# Mutating an antibody Fv against SecB

The target is the preprotein translocase subunit SecB from Pasteurellaceae: MSKLHPIQLEEILVEELELKIRDIKKAREEDITSEFSLKTGHSNYNSESKVLYVGVIGEINADSDNAPVYLKVKLHGVFSVGENFPSEFVNDWAEKNAPLILVPFVRENIYSLASRAKVNTIVPLFTLPSIRKV

The starting binder is an antibody Fv: VH: EVQLQQSGPELVKPGASVKISCKASGYDLTKHSFNWVKQSHGKSLEWIGNIFHGSGRASYNQKFKGKATLTVDKSSTTAYMELRSLTSEDSAVYYCTRATKRYYYFDYWGQGTTLTVSS VL: DIVMTQSHKFMSTSVGDRVSITCKASQDIFSFLAWYQQKPGQSPKLLIYSASTRHTGVPDRFTGSGSGTDFTFTISSVQAEDLAVYYCQQYFSEPLTFGGGTKLEIK

Modelled complex:
Amino acid sequence: MSKLHPIQLEEILVEELELKIRDIKKAREEDITSEFSLKTGHSNYNSESKVLYVGVIGEINADSDNAPVYLKVKLHGVFSVGENFPSEFVNDWAEKNAPLILVPFVRENIYSLASRAKVNTIVPLFTLPSIRKV
Amino acid sequence: EVQLQQSGPELVKPGASVKISCKASGYDLTKHSFNWVKQSHGKSLEWIGNIFHGSGRASYNQKFKGKATLTVDKSSTTAYMELRSLTSEDSAVYYCTRATKRYYYFDYWGQGTTLTVSS
Amino acid sequence: DIVMTQSHKFMSTSVGDRVSITCKASQDIFSFLAWYQQKPGQSPKLLIYSASTRHTGVPDRFTGSGSGTDFTFTISSVQAEDLAVYYCQQYFSEPLTFGGGTKLEIK
């Protein structure tokens, strides 16, 4: 029998989806490169409520004003923390583990937006994430 | 029907203590917390802290640690806030309100309890 | 502590006007924002949660928008009974904090 992790993801909400195409011809070139960045933030954990909020912002080409395509996905997760998870480790888990749990949802939303725009290049869905605190 | 009924107005002297009650009805106390909010004259709302009825565990805004003590009566649906060492700065309207265990916005509010600390 | 700033303490308007009230957070709070109405002599009443979701029974003329640090509460067609103070509140992190309030006066 499998046992559930003491911290569970209870809800995910997408707050913002943004797609900008600045140059459609370049955005559809086969050899275009794209850069992914991830910013995260989390609530201070309260051991009485046992609730943790974690937010993530995933962006494609955030640092390039002239990139032919820009994408942004902003979402948050609501986590419950089980009684048997030590409360002194929750904030470290929130910084290091929770964003990795949310990244697949960011990745899916980026893929969906790119597909709707018929972007005709290999946009790497993710290199290793560059995690920055917000 | 959700109701939070607070105790009546208090007029007290500086240095005294007061205990304000909030009786809840019409909802599942196991899915919500009691929260307390201060509204001073001419000033905004300040969250004091919360308490869960089942566990009796409280969390406080650091600004109110040492001033406020939150308790519950586990044999009833009543929460209490005690304010001690009262000064004129404690004169305010105090609200009891509720939030769910997961989201800390306040969907129902008590009628408020006016506290006047007068020398 | 997360500071919530409502830049206008007072706003004056007329019945039928569109009015917008702003709220700024000192850090990114994602969409963990609520709006309250407090009419004279009454307790606060929840209008909006999650930045843009109307609480049950709240009329359509009340809307909220924004995410991150900048939030707006809009009354599309002000009515006489909308005379109140409006507060924003963040619930991203403890301590829970409120804006200073914006009093809407109706000519």

Heavy-chain residues carry the prefix H:, light-chain residues carry L:, and target residues have no prefix. Numbering is sequential along each chain shown. All structures and binding outcomes here are computed predictions, with no affinity measurements behind them.

The site lies mostly on β-strands, which present the acidic E10, E11 and E15, the basic K74, and ring and aliphatic side chains such as Y53, H76 and V78. A loop from S43 to N46 and the helical residues E48 and S49 extend it. At the start, CDR-L1 lies on the strands, CDR-L3 meets the loop, CDR-H2 faces the helix, and CDR-H3 reaches from E10 to S49. Each mutant is compared with its parent, the best design up to that point.

## L:Y91R

Replacing this CDR-L3 tyrosine with arginine is predicted to be severely damaging, and the parent is kept. The tyrosine only grazes Y53. The mutant cannot be placed on the target with confidence, so there are no new contacts to explain the result.

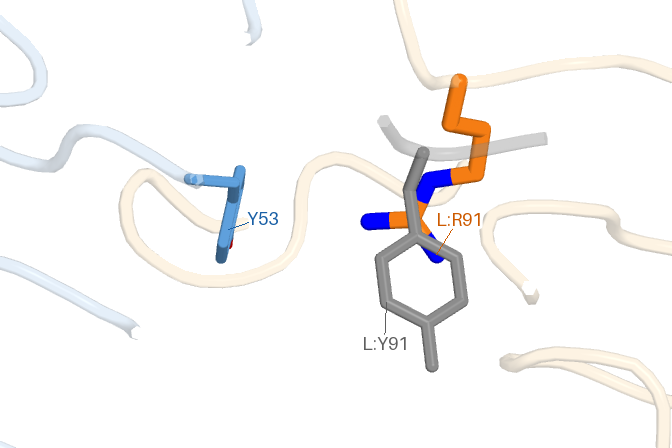
L:Y91R is shown beside Y53, with the old side chain in gray, the new one in orange and the target in blue. Throughout, dashed lines are the polar contacts of just the one model drawn; the text goes by what most predictions agree on, which may be fewer bonds.

## L:F30W

With tryptophan in place of this CDR-L1 phenylalanine, the modelled interaction gets much stronger. The phenylalanine rests against E15, G55, V56 and K74. Tryptophan keeps these partners, spreads onto G41, I57 and H76, and hydrogen-bonds to the backbone at V56 and L75.

Glycines leave room on a strand surface, and the broad indole probably fills it while offering an NH that phenylalanine lacks. This appears to outweigh the loss of the L:S67 hydrogen bond to K74 and the L:F92 contact with S43. The mutant becomes the parent.

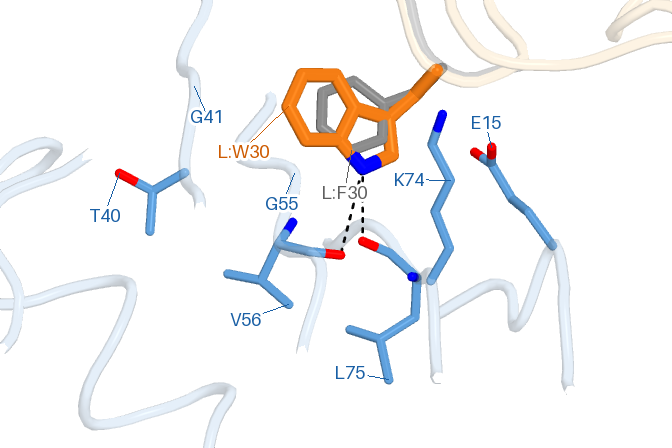
L:F30W is shown with E15, G41, G55, V56, K74 and L75.

## L:W30Y

Changing the new tryptophan to tyrosine makes the modelled interaction much weaker. Tyrosine still touches E15, G55 and K74, and it hydrogen-bonds to the G41 backbone, but it gives up V56, I57, L75 and H76. L:S67 also loses its bond to E15. A smaller ring with a polar group apparently cannot stand in for the indole, and L:W30 stays.

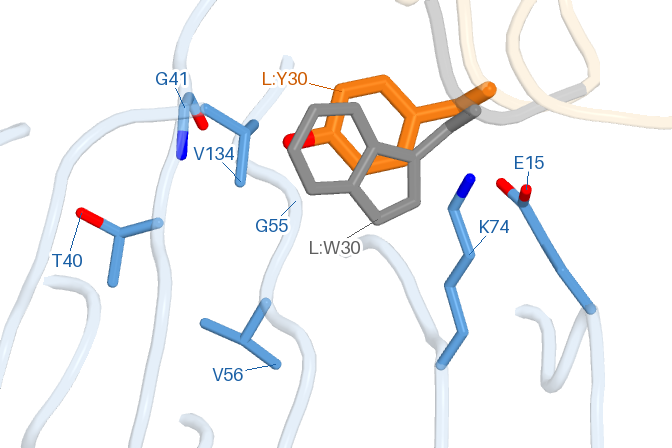
L:W30Y appears among E15, G41, G55, V56 and K74.

## H:Y104F

Removing the hydroxyl from this CDR-H3 tyrosine is predicted to be advantageous. In the parent, the tyrosine hydrogen-bonds to S49. Phenylalanine instead lies against Y45 and S49, and L:F92 regains its contact with S43. An interfacial hydrogen bond replaces bonds to water and may yield little net benefit, so aromatic packing with Y45 is plausibly worth more. H:F104 is carried forward with L:W30.

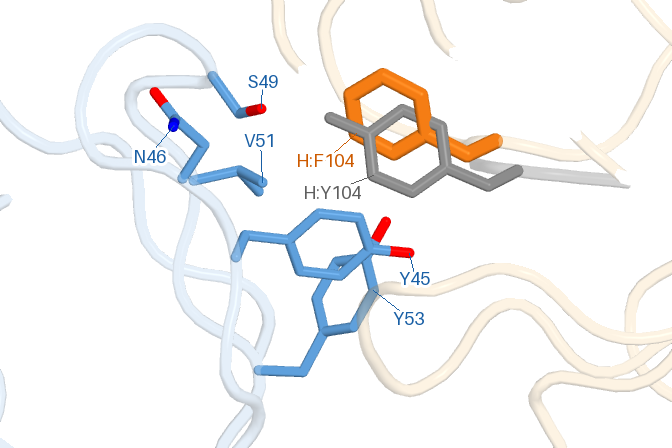
H:Y104F is drawn with Y45, N46, S49, V51 and Y53.

## H:K31I

Isoleucine in place of this CDR-H1 lysine is predicted to be tolerated, with no clear gain. Neither side chain makes a lasting contact with the target, which probably explains why trading a charge for a hydrophobic group matters so little. The parent keeps its lysine.

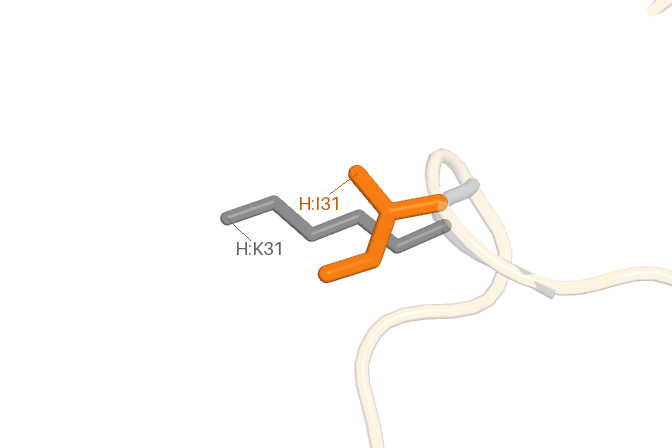
H:K31I is shown with no target residue close enough to draw.

## H:R102G

The modelled interaction gets much weaker when this CDR-H3 arginine becomes glycine. Arginine lies along E10 and forms a salt bridge with it, while its backbone hydrogen-bonds to Y53. Glycine keeps only the backbone bond, and an added hydrogen bond from L:S93 to N44 does not compensate. Losing side-chain contact with the acidic patch is a likely cause, and glycine may also loosen the loop. The mutation is dropped.

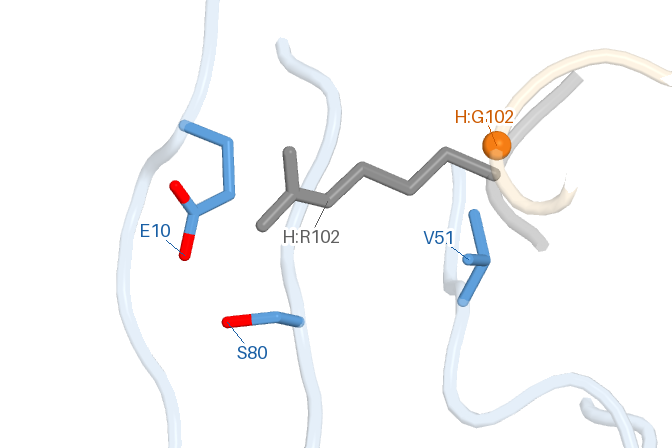
H:R102G is shown near E10, V51 and S80.

## H:F104L

Leucine at H:104 is predicted to be damaging. Where phenylalanine sits against Y45 and S49, leucine merely brushes Y53, and the neighbouring H:Y103 loses its contact with V78. Hydrophobicity alone seems insufficient here, perhaps because a branched side chain lacks the reach and flat face of a ring. The parent is unchanged.

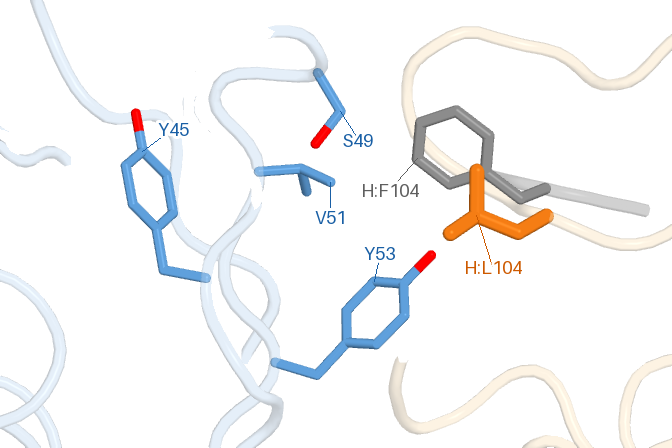
H:F104L appears with Y45, S49, V51 and Y53.

## H:F104N

Asparagine at the same position also makes the modelled interaction weaker. It loses Y45 and S49 and makes only glancing contact with Y53. Elsewhere, H:R102 gains a salt bridge to E11, H:Y103 meets Y53, and L:W30 meets T40. These additions apparently do not repay the lost ring packing, so phenylalanine remains.

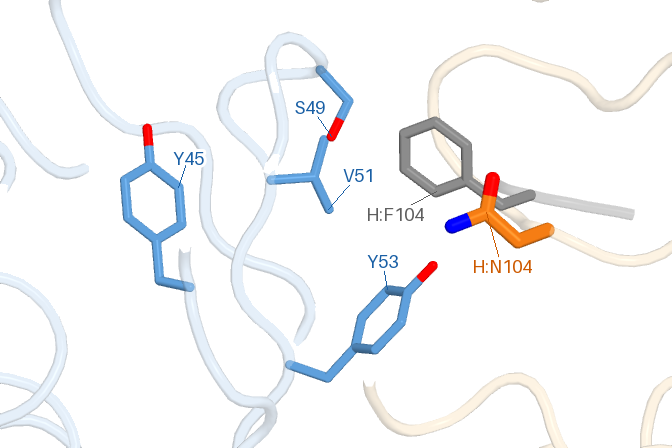
H:F104N is drawn beside Y45, S49, V51 and Y53.

## L:S31G

Reducing this CDR-L1 serine to glycine is predicted to be damaging. Serine sits against E15 and hydrogen-bonds to it through both backbone and side chain, whereas glycine hardly reaches it. A hydroxyl and a backbone NH can hold a carboxylate together, and the loss of both bonds suggests that the side chain helps organize the arrangement. L:S31 is retained.

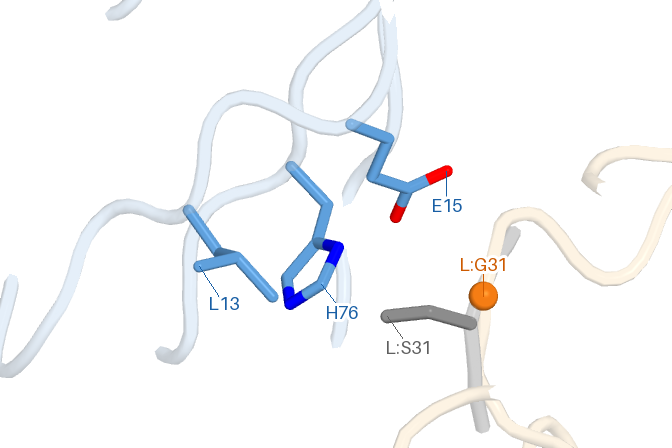
L:S31G is shown with L13, E15 and H76.

## H:Y103F

The modelled interaction is about the same when this CDR-H3 tyrosine becomes phenylalanine. The hydrogen bond to E11 disappears, but the ring stays on V78 and picks up Y53. The lost polar contact and the added packing may roughly cancel. With no advantage to carry forward, the parent keeps tyrosine.

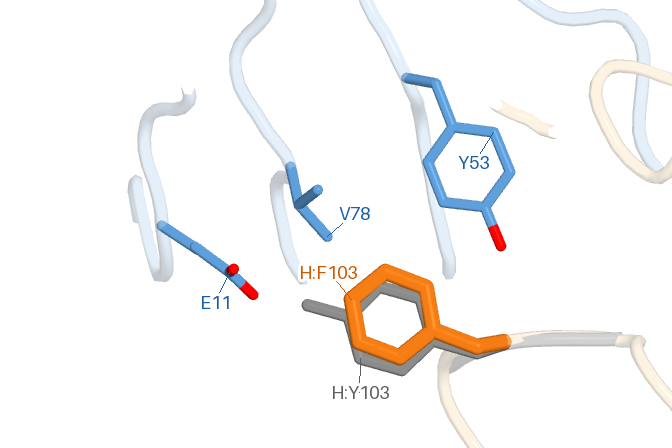
H:Y103F appears alongside E11, Y53 and V78.

## H:F52N

Exchanging this CDR-H2 phenylalanine for asparagine is predicted to be tolerated. The ring touches E48 and S49, while asparagine finds no stable partner. Meanwhile E11 gains a salt bridge from H:R102 and packing from H:Y103. Either the ring contributes little or these gains offset its loss; the contacts cannot tell us which. The mutation is not adopted.

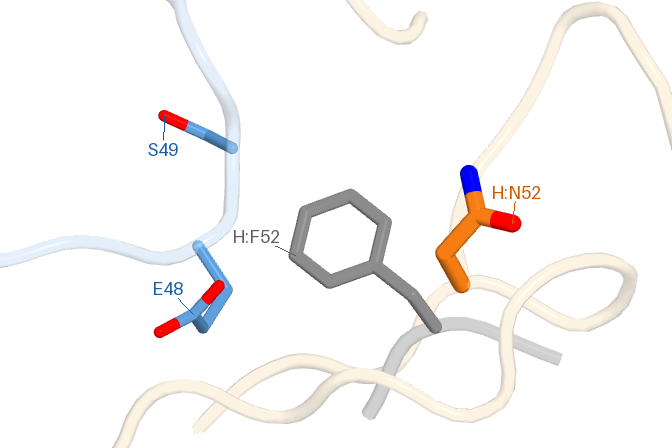
H:F52N is drawn next to E48 and S49.

## H:R102N

With asparagine at H:102, the modelled interaction gets weaker. The backbone bond to Y53 survives and the new side chain touches V78, but the packing and salt bridge with E10 are gone. The V78 contact, or a backbone less flexible than glycine's, may explain why the penalty is milder than for H:R102G. Arginine stays.

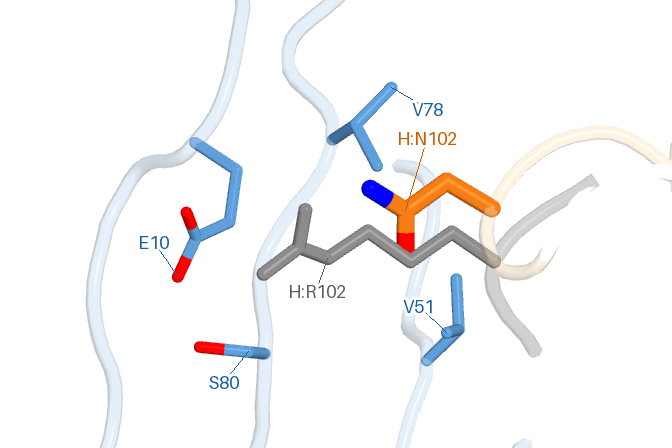
H:R102N is shown with E10, V51, V78 and S80.

## L:F92I

Isoleucine in place of this CDR-L3 phenylalanine is predicted to be highly damaging. It keeps S43 and Y53 but no longer reaches H42. The effects also spread: L:W30 loses I57 and H76, and H:F52 loses E48, although H:Y103 gains packing against E11. The ring may both cover H42 and help seat the rest of the Fv. The parent is kept.

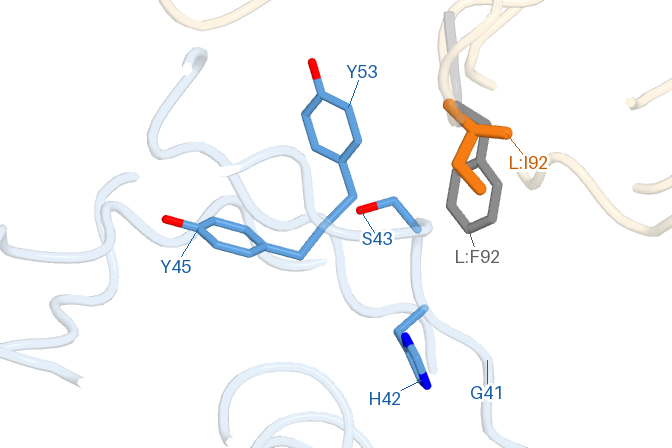
L:F92I appears among G41, H42, S43, Y45 and Y53.

## L:D28E

Lengthening this CDR-L1 aspartate to glutamate makes the modelled interaction stronger. Both acids form a salt bridge with K74, but glutamate also lies against V134. The framework residue L:S67 recovers its hydrogen bond to K74, while H:F52 loses contact with E48. The extra methylene probably adds packing without sacrificing the charge pair. L:E28 joins L:W30 and H:F104 in the parent.

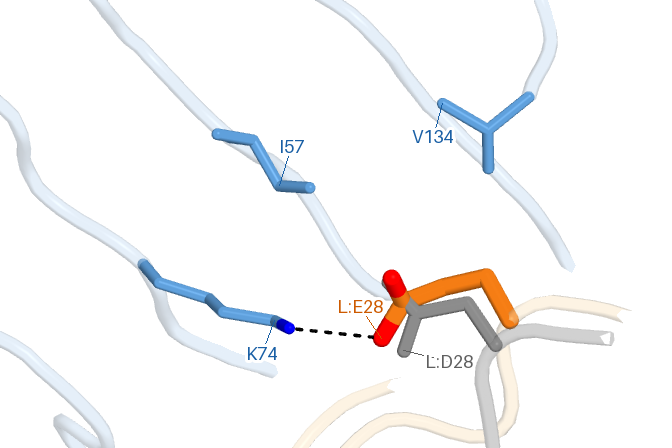
L:D28E is drawn with I57, K74 and V134.

## H:R102K

Lysine at H:102 is predicted to be tolerated, leaving the mutant level with its parent. It gives up E10, forms a salt bridge with E11 instead, and touches V78, with the backbone bond to Y53 intact. Either glutamate seems able to partner a long, positive side chain. The parent retains arginine.

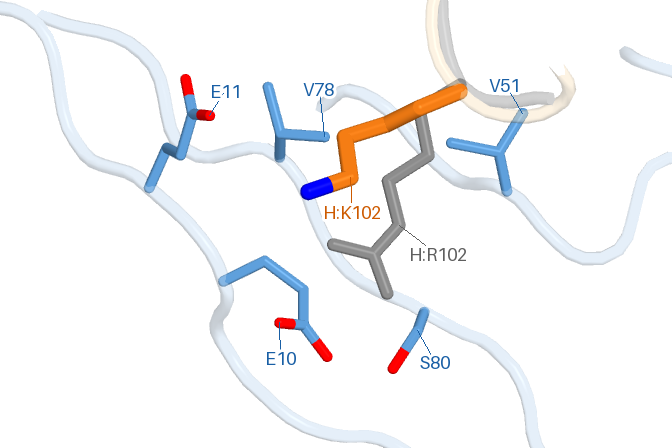
H:R102K is shown beside E10, E11, V51, V78 and S80.

## L:F32L

When this CDR-L1 phenylalanine becomes leucine, the modelled interaction gets much weaker. The ring spans Y53, H76 and V78, and leucine falls short of V78. Y45 also loses its packing with H:F104 and its bond to the L:Y91 backbone, and H:S59 leaves N46.

New contacts form between H:F104 and Y53, L:S93 and S43, and L:E94 and N46, but do not make up the difference. The ring probably supports the fit of neighbouring loops as well as covering the strands, and it stays.

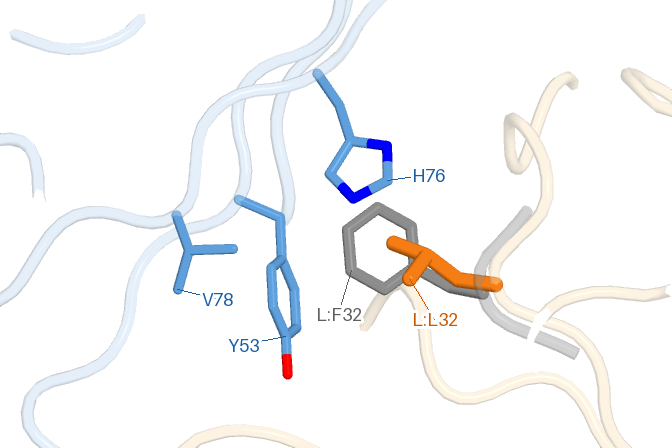
L:F32L appears with Y53, H76 and V78.

## H:R102H

Histidine at H:102 leaves the modelled interaction essentially unchanged, and it is not adopted. It keeps the packing against E10 and the backbone bond to Y53 but forms no salt bridge, so a charge pair seems dispensable. What arginine, lysine and histidine share, and glycine and asparagine lack, is contact with E10 or E11.

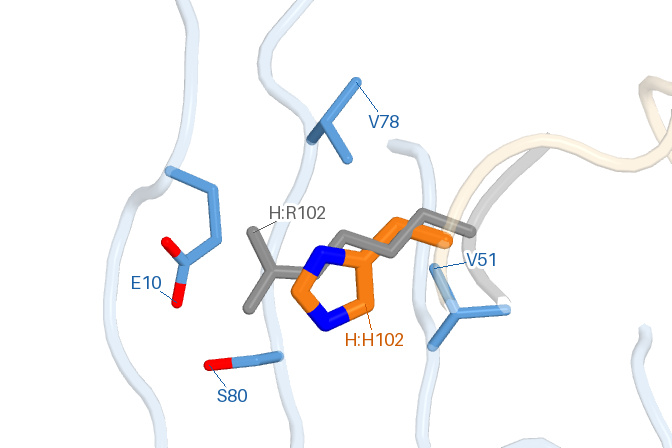
H:R102H is drawn near E10, V51, V78 and S80.

## L:D28E + L:F30W + H:Y104F

The best design overall combines these mutations. Its modelled interaction is much stronger than that of the starting Fv, and its interface is predicted with confidence.

Its sequence is: VH: EVQLQQSGPELVKPGASVKISCKASGYDLTKHSFNWVKQSHGKSLEWIGNIFHGSGRASYNQKFKGKATLTVDKSSTTAYMELRSLTSEDSAVYYCTRATKRYFYFDYWGQGTTLTVSS VL: DIVMTQSHKFMSTSVGDRVSITCKASQEIWSFLAWYQQKPGQSPKLLIYSASTRHTGVPDRFTGSGSGTDFTFTISSVQAEDLAVYYCQQYFSEPLTFGGGTKLEIK

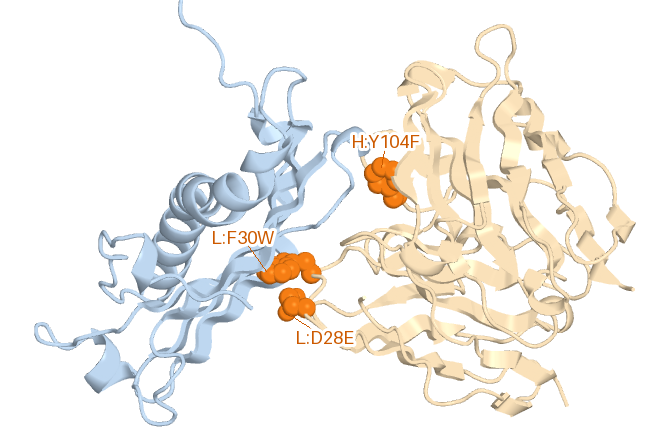
The whole complex shows the target in pale blue and the binder in pale orange, with the side chains of L:D28E + L:F30W + H:Y104F as orange spheres.

## What SecB wants from a binder

The predictions favor an interface carried by light-chain aromatics: tryptophan at L:30 over G41 and G55, phenylalanine at L:32 across Y53, H76 and V78, and phenylalanine at L:92 against H42, S43 and Y53. At H:104 they prefer phenylalanine, lying against Y45, to tyrosine, leucine or asparagine.

Around these rings, they favor partners for the target's charges: glutamate at L:28 for K74, serine at L:31 for E15, and arginine, lysine or histidine at H:102 for E10 or E11. H:31, H:52 and H:103 appear more permissive, though each is tested with only one substitute.

The changes to avoid, according to the predictions, are tyrosine at L:30, aliphatic replacements for the rings at L:32, L:92 and H:104, glycine at L:31, glycine or asparagine at H:102, and arginine at L:91.